# Changing an antibody Fv at a tryptophan site on UPF0248 protein EF808_06915

A tryptophan on a helix was the landmark of this site on the target, the archaeal UPF0248 protein EF808_06915. The binder was an antibody Fv. All structures and binding outcomes here were computational estimates, and none was measured.

Target sequence: MRAREMLNKLKWHPDYEARRYTVVYLHRGAPRNERAIAFEDIDELCTSDFRIVREDGIESYIPYHRVLRIEGPDGKVVWRKRPPPTT

Starting Fv: VH: QVQLQQSGPRLVRPSQTLSLTCAISGDSVNSLDYMWSWIRQSPSRGLEWLGRTLYFGEWRNYYAVSVKSRITVNPDTSRNQFTLQLNSVTPEDTALYYCARQKISMKKEEGFDYWGQGTLVTVSS VL: QSALTQPASVSGSPGQSITISCTGTSSDDGRYLYVSWYQQHPDKAPKVLLYDDSKRASGVSSRFSGSKSGNTASLTISGLQAEDQADYHCSSEDKNYIDVFGGGTKLTVL

Structure prediction before any mutation:
């Protein structure tokens, strides 16, 4: 399952309470090169990226391939990016 | 560019199953950006949304309460189409049937931006 | 199933502004959140004009505008033209992801 597919599932699947999930993505310069955003704080799911609006009103677009994992309400990983093939 | 082409019978007898097909060109039925609906229109009921299908690694369907017991929407990725089946029809199911596309959105509903040409289905003995 | 209420008909003269209402879009209980508007000419499929209460679809004239206050959404057509004569429909999605349409409004350009 691709990251975009899992994000759509969190929004639409009746067994998921989307506001309880967190998306962790690659961000150069952050601690461990990671940042987290609550799913409910994502502004929009676009074709190749998702949009967030920062506190200063600036829009940022995060490509789906930068999503590392998605964490559930107790911090449990419910989706993790697969490592790229070595070949 | 995107086109929705409908096909199916125009006359169905009471108690039978109404079956319609919506063929998609210029887009994919399993797109992660869109979901696919059936809507009908009659003088007595106006526009009435019947149901939708969408894909997120697996298929999920939503149906209007008024038809939920009788309706099925089936996607077909190999033919790039989706179908409506409405069981046990009565004359009250006589309507102009449309298929339509709608963009998937995080916080807000988006409208139906592409519609099929419409199929007038009469349910009569 | 919940219904959105529209006036059955409205009329106006060329150059005037008219407004069509859509009631039942209350946010108090979260039943209906965002409203879309459609134009339908005779023997044609509906065409989306507005979505997200006030956002114009691609290629739609700025003469069409939308607003929402309480449980009532409004479509306003300014500078009324003969080709605006059509049926107009509102729609919304309830909290269970069920779409509903209003009864429709016939606009006559005099």
């Amino acid at each position: 399952m691709r990251a975009r597919e899992m994000l759509n599932k969190l929004k639409w699947h009746p067994d998921y309470e989307a506001r309880r999930y967190t998306v962790v993505y690659l961000h150069r310069g952050a601690p461990r090169n990671e940042r987290a955003i609550a799913f409910e704080d994502i502004d929009e799911l676009c074709t190749s990226d998702f949009r967030i609006v920062r506190e200063d009103g600036i829009e940022s677009y995060i490509p789906y391939h930068r999503v590392l994992r998605i964490e559930g309400p107790d911090g449990k990983v419910v989706w993790r990016k697969r490592p790229p093939p070595t070949t | 560019q995107v086109q929705l082409q409908q096909s199916g019978p125009r006359l169905v007898r009471p108690s039978q199953t109404l079956s319609l097909t919506c063929a998609i060109s210029g887009d994919s039925v399993n797109s992660l950006d869109y979901m696919w609906s059936w809507i009908r229109q009659s003088p007595s009921r106006g526009l009435e949304w019947l149901g939708r299908t969408l894909y997120f690694g697996e298929w999920r369907n939503y149906y209007a309460v008024s038809v939920k017991s009788r309706i099925t929407v089936n996607p077909d990725t190999s033919r790039n189409q989706f179908t409506l089946q409405l069981n046990s029809v009565t004359p009250e199911d006589t309507a102009l049937y449309y298929c339509a596309r709608q963009k998937i959105s995080m916080k807000k509903e988006e409208g139906f931006d592409y519609w099929g040409q419409g199929t007038l289905v009469t349910v009569s003995s | 199933q919940s219904a959105l209420t529209q006036p059955a008909s409205v009329s106006g003269s060329p150059g005037q502004s008219i407004t069509i209402s859509c009631t039942g879009t209350s946010s108090d209980d979260g039943r209906y959140l965002y409203v879309s508007w459609y134009q339908q000419h005779p023997d044609k499929a509906p065409k989306v004009l507005l979505y997200d209460d006030s956002k114009r679809a691609s290629g739609v004239s700025s003469r069409f505008s939308g607003s929402k206050s309480g449980n009532t959404a409004s479509l306003t057509i300014s500078g009324l033209q003969a080709e605006d004569q059509a049926d107009y429909h509102c729609s919304s999605e309830d909290k269970n992801y069920i779409d509903v349409f209003g009864g429709g409004t016939k606009l006559t350009v005099l």

Numbering runs sequentially along each chain, not by an antibody scheme. Binder residues are marked heavy or light.

At the start, target Trp12 was surrounded by heavy Met35, Leu54 and Tyr62 and light Tyr97. Heavy Met106 lay against target Phe39, Ile42, Glu44 and Leu45, while heavy Asp33 and Glu58 formed salt bridges with target Arg4 and Lys9, respectively. Each round changed the best design so far, called the parent.

## Round 1: heavy F56Y+R60Y+M106I

The predicted effect was strongly unfavorable for binding. In the parent, heavy Phe56 and Arg60 in CDR-H2 covered target Asn8, Lys9, His13 and Pro14, and heavy Met106 in CDR-H3 hydrogen-bonded through its backbone to target Lys11 and Glu44. The variant could not be placed reliably and was dropped. Branched isoleucine may have fitted less well than flexible methionine, but that change was not isolated.

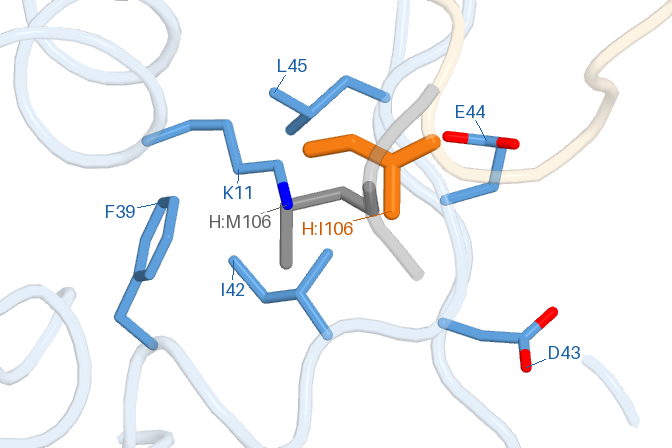
Heavy M106I laid onto the parent's pose near target Phe39, Ile42 and Leu45, with the old side chain gray, the new one orange and target residues blue. Only one of the repeated predictions is pictured each time, with dashes for its possible hydrogen bonds; the description keeps to bonds found in a majority of the models.

## Round 2: heavy L32Y+R60Y+M106R

This variant was predicted to leave the Fv far less able to bind. Heavy Leu32 in CDR-H1 had rested on target Arg4 and Glu5, and heavy Arg60 on target Pro14, but now no dependable complex emerged. Arginine at heavy 106 would have brought charge to a partly hydrophobic patch, though either tyrosine could also have hurt. The parent stayed.

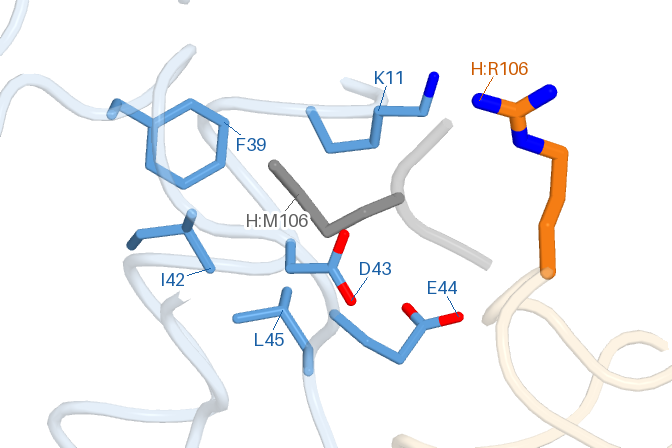
Heavy M106R laid onto the parent's pose, beside target Lys11, Phe39 and Leu45.

## Round 3: heavy R52W+R60W+S105R

This binder was modelled as a much weaker hit than the parent and was discarded. Heavy Arg52 in CDR-H2 had only grazed target Trp12, and heavy Ser105 in CDR-H3 had hydrogen-bonded to target Glu44. Three bulky replacements may have crowded the interface, but the pose was too uncertain to tell.

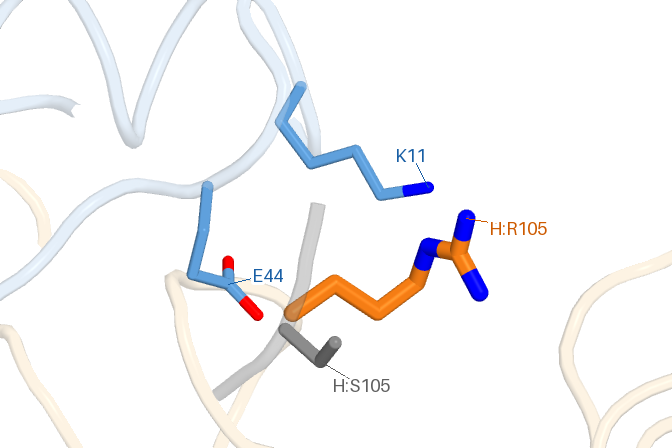
Heavy S105R laid onto the parent's pose, with target Lys11 and Glu44.

## Round 4: heavy R60V + light Y97H

Carrying these changes, the binder was expected to attach more firmly. Light His97 in CDR-L3 kept a ring against target Trp12 and added a hydrogen bond to the backbone of target Lys11, which histidine's ring nitrogens make possible. Heavy Val60 only brushed target Trp12, His13 and Pro14, and heavy Lys107 gained contact with target Asp43. Either the new bond or the loss of a long, charged side chain could have helped. Both changes were carried forward.

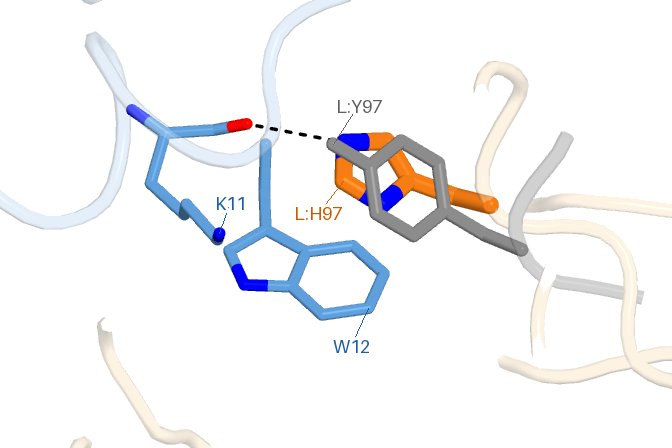
Light Y97H with target Lys11 and Trp12.

## Round 5: heavy F56Y+V60A + light D28N

The computed effect was about neutral for binding. Heavy Tyr56 touched the same target residues as phenylalanine had (Glu5, Asn8, Lys9, Trp12 and His13), suggesting that the ring did the work. Heavy Ala60 lost valine's faint contacts, and light 28 in CDR-L1 had no lasting contact before or after. The parent was retained.

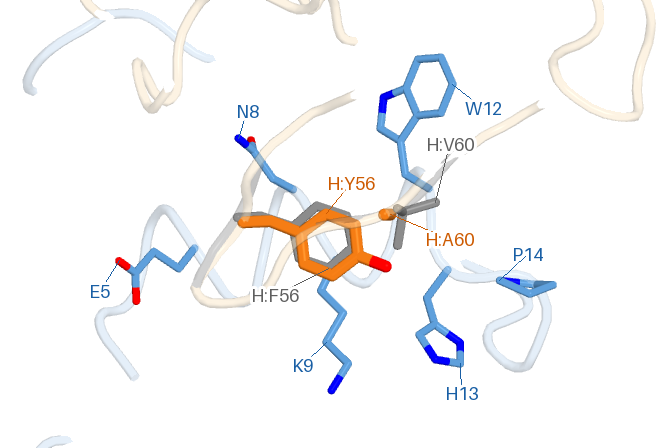
Heavy F56Y+V60A with target Asn8, Lys9, Trp12, His13 and Pro14.

## Round 6: heavy L32Y+K107H

The pair was predicted to leave the Fv much less able to bind. Heavy Tyr32 lay on target Met1 and Glu5, without the backbone hydrogen bonds that leucine had made to target Arg4 and Asn8. Heavy His107 in CDR-H3 touched target Glu44 instead of Asp43. Heavy Asp33 and Phe56 also lost contacts, so the interface seemed to have shifted, and new contacts from heavy Glu58 and Val60 to target His13 did not compensate. Neither change was kept.

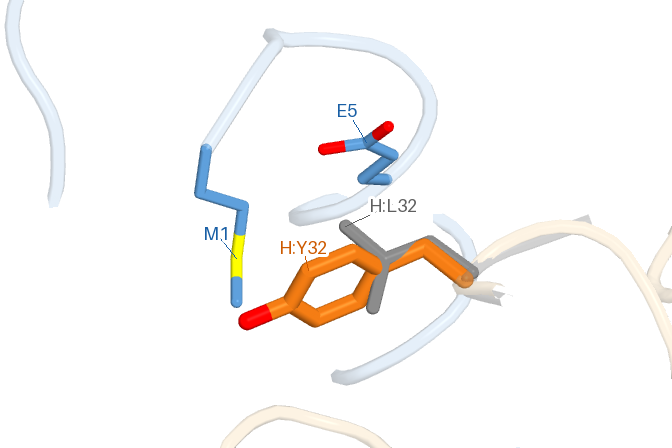
Heavy L32Y with target Met1 and Glu5, the parent laid onto the new pose.

## Round 7: heavy L54I+I104K

This binder was a stronger predicted hit than the parent. Heavy Ile104 in CDR-H3 had hardly reached the target, whereas lysine hydrogen-bonded to target Asn8 and lay against Trp12. That suited a side chain with a long hydrocarbon stem and a polar tip. Heavy Ile54 in CDR-H2 preserved leucine's contact with the same tryptophan.

Elsewhere, heavy Lys103 gained a salt bridge to target Glu44 and heavy Val60 settled onto target His13 and Pro14, while heavy Leu32 and Asp33 lost hydrogen bonds. The credit could not be divided, and both changes entered the parent.

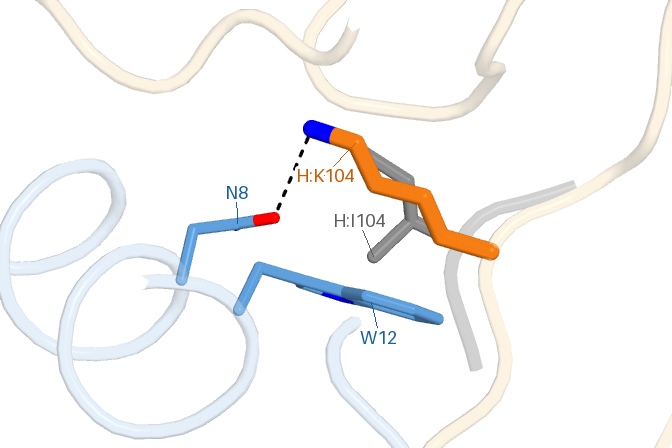
Heavy I104K with target Asn8 and Trp12.

## Round 8: heavy V60H+M106H

With these two histidines, the binder was expected to attach less firmly. Heavy His106 kept much of methionine's packing and added hydrogen bonds, including to the backbone of target Phe39 and Ile42. However, heavy His60 lacked valine's contact with target His13, heavy Lys103 lost its salt bridge, and heavy Lys107 left target Asp43. The added bonds may not have repaid those losses and the cost of burying a polar ring. The parent stayed.

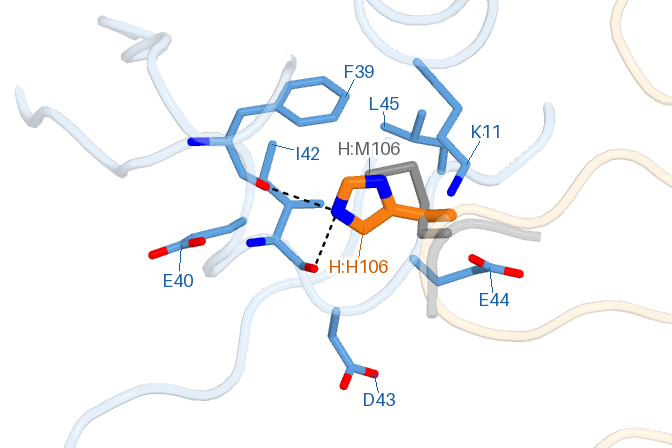
Heavy M106H with target Lys11, Phe39, Ile42, Glu44 and Leu45.

## Round 9: heavy I54V+F56Q

The modelled effect was highly unfavorable for binding. Heavy Ile54 had touched target Trp12, and heavy Phe56 had spanned target Asn8, Lys9, Trp12 and His13. The variant had no trustworthy pose and was dropped. Shortening one side chain and making the other polar plausibly removed too much hydrophobic cover from the helix.

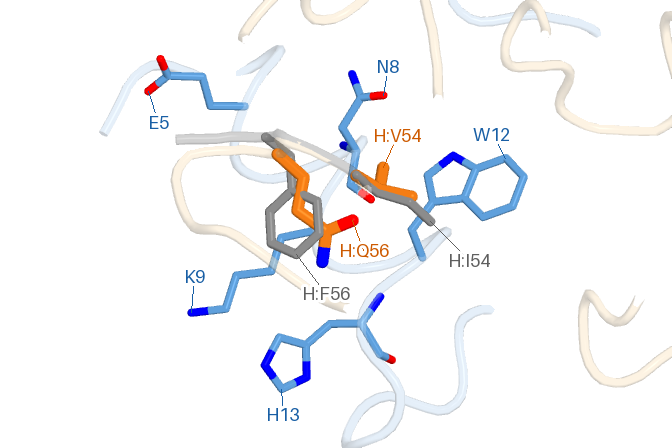
Heavy I54V+F56Q with target Asn8, Lys9, Trp12 and His13.

## Round 10: heavy D33R+M106D

This variant was computed to be far less able to bind and was not kept. Heavy Asp33 in CDR-H1 had paired with target Arg4, so arginine there would have faced its own charge. Aspartate at heavy 106 would have met hydrophobic residues and the acidic target Asp43 and Glu44. Both explanations remained inferences, since no reliable complex was obtained.

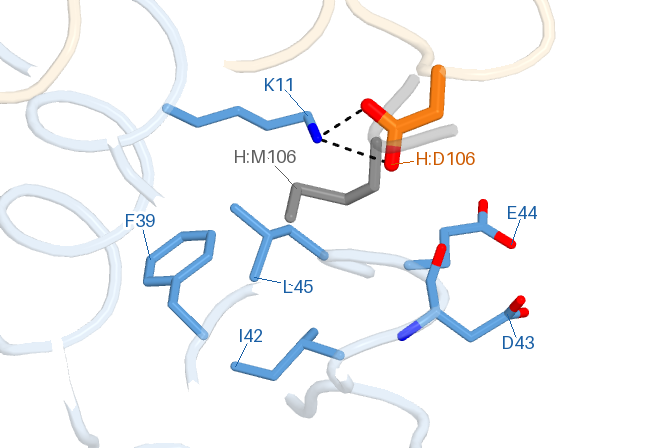
Heavy M106D with target Phe39, Ile42, Asp43 and Glu44.

## Round 11: heavy W59V + light D94Y+D99Y

The result was a stronger predicted hit than the parent. Neither heavy 59 in CDR-H2 nor light 94 and 99 in CDR-L3 consistently touched the target, before or after. Heavy Met106 regained its backbone hydrogen bond to target Glu44, but heavy Glu110 came near that same acid, and heavy Lys107 lost a bond to the backbone of target Glu40. The contacts did not explain the gain, though an effect on loop shape was possible. All three changes were carried forward.

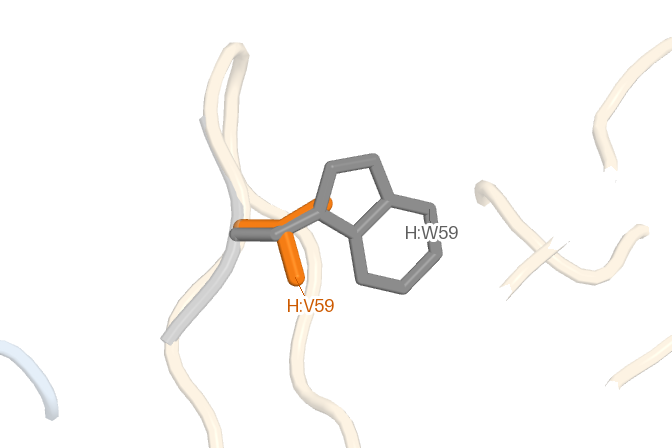
Heavy W59V, with no target residue near enough to be drawn.

## Round 12: heavy D33L+V60M+M106Y

Carrying this set, the binder was expected to attach far less firmly. Leucine could not replace the salt bridge from heavy Asp33 to target Arg4, and tyrosine may have been too rigid for the space heavy Met106 had filled. Without a credible pose, these effects could not be separated from replacing heavy Val60 beside target His13 and Pro14. The parent was retained.

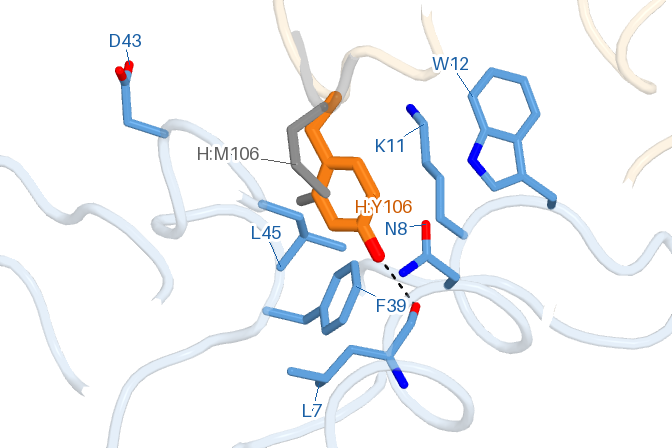
Heavy M106Y with target Leu7, Asn8, Lys11, Trp12 and Phe39.

## Round 13: heavy E58Y+S105W

The predicted effect was unfavorable for binding. Heavy Tyr58 in CDR-H2 touched target Met1, Lys9 and His13, but offered that lysine a hydrogen bond in place of a salt bridge. Heavy Trp105 leaned on target Lys11 and Trp12, which serine had only skimmed. Meanwhile, heavy Met106 lost its bond to target Glu44, and heavy Val60 left target His13. The extra aromatic contact apparently did not cover these losses, and neither change was kept.

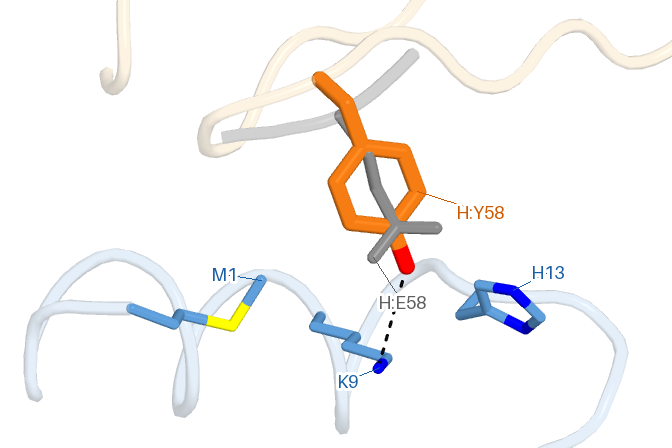
Heavy E58Y with target Met1, Lys9 and His13.

## Round 14: heavy D33S+F56Y

These changes were predicted to leave the Fv far less able to bind. Heavy Ser33 reduced the salt bridge with target Arg4 to a hydrogen bond. Heavy Tyr56 lacked contact with target Trp12, and heavy Lys104 lost its bond to target Asn8. Because heavy F56Y had been tolerated in round 5, the lost charge was the likelier cause, although the parent and accompanying changes differed. The variant was dropped.

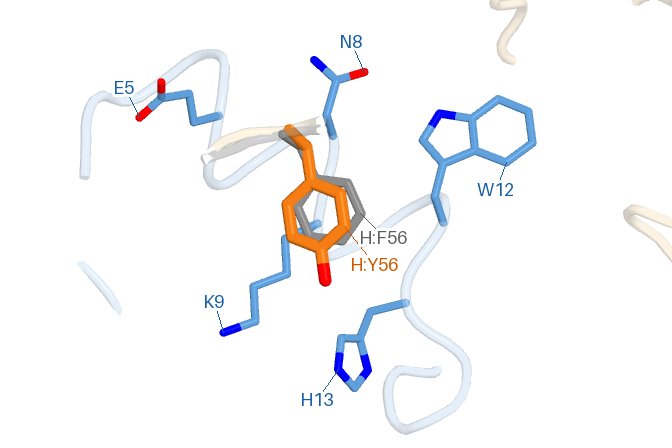
Heavy F56Y with target Glu5, Asn8, Lys9, Trp12 and His13.

## Round 15: heavy L32I+M35D

This binder was modelled as a much weaker hit than the parent. Heavy Ile32 kept contact with target Arg4 but not Glu5, and heavy Asp35 in CDR-H1 gave up methionine's contact with target Trp12. Heavy Lys104 lost its bond to target Asn8, though heavy Ser105 gained one to target Glu44. A short carboxylate was probably a poor neighbor for the indole ring. The parent stayed.

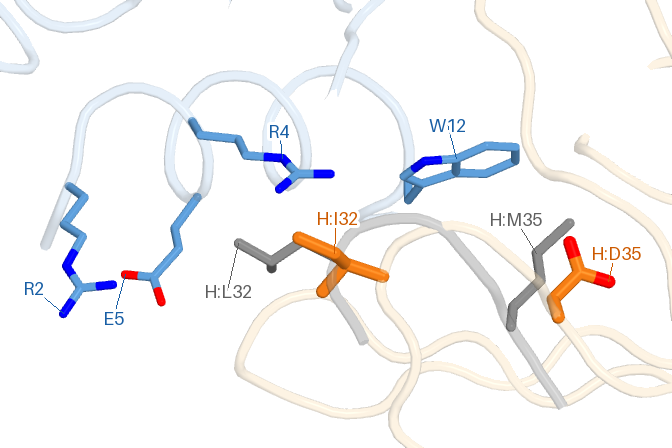
Heavy L32I+M35D with target Arg2, Arg4, Glu5 and Trp12.

## Round 16: heavy I54M+M106R

With this pair, the binder was expected to attach much less firmly. Heavy Ile54 had flanked target Trp12, and heavy Met106 had covered the patch around target Phe39. As in round 2, a variant with arginine at heavy 106 could not be placed with confidence, which added to the suspicion against it without clearing heavy Met54. Neither change was kept.

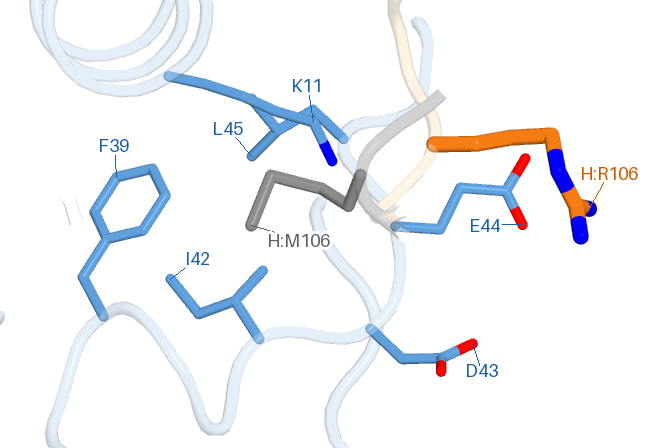
Heavy M106R with target Lys11, Phe39, Ile42 and Leu45.

## The final design

The best design came from round 11 and was predicted to bind far better than the start, with a confidently modelled interface. It carried heavy L54I+W59V+R60V+I104K and light D94Y+Y97H+D99Y.

Final Fv: VH: QVQLQQSGPRLVRPSQTLSLTCAISGDSVNSLDYMWSWIRQSPSRGLEWLGRTIYFGEVVNYYAVSVKSRITVNPDTSRNQFTLQLNSVTPEDTALYYCARQKKSMKKEEGFDYWGQGTLVTVSS VL: QSALTQPASVSGSPGQSITISCTGTSSDDGRYLYVSWYQQHPDKAPKVLLYDDSKRASGVSSRFSGSKSGNTASLTISGLQAEDQADYHCSSEYKNHIYVFGGGTKLTVL

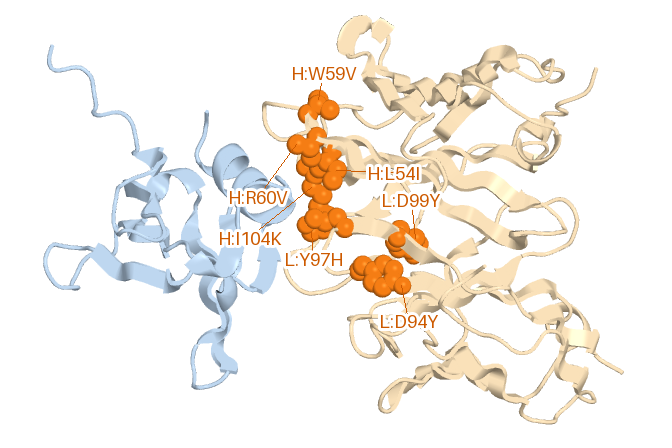
The whole final complex, with the target pale blue, the binder pale orange and side chains that differ from the start as orange spheres.

## What this target wants from a binder

The predictions favored enclosing target Trp12 with hydrophobic side chains at heavy 35 and 54 and an aromatic ring at heavy 56, while heavy Tyr62 hydrogen-bonded to its backbone. Heavy Lys104 and light His97, each introduced alongside another change, combined contact with that tryptophan and a nearby hydrogen bond. A modest valine at heavy 60 suited target His13 and Pro14.

They also favored acids at heavy 33 and 58, opposite target Arg4 and Lys9, leucine at heavy 32, and flexible, nonpolar methionine at heavy 106 against target Phe39, Ile42 and Leu45. Loop positions outside the contact surface mattered too.

The predictions argued against replacing heavy Met106, giving up either of those salt bridges, or making heavy 35 or 56 charged or nonaromatic. More contacts alone did not ensure better predicted binding. Since every round combined changes, these preferences were patterns across variants, and none was established for a single residue alone.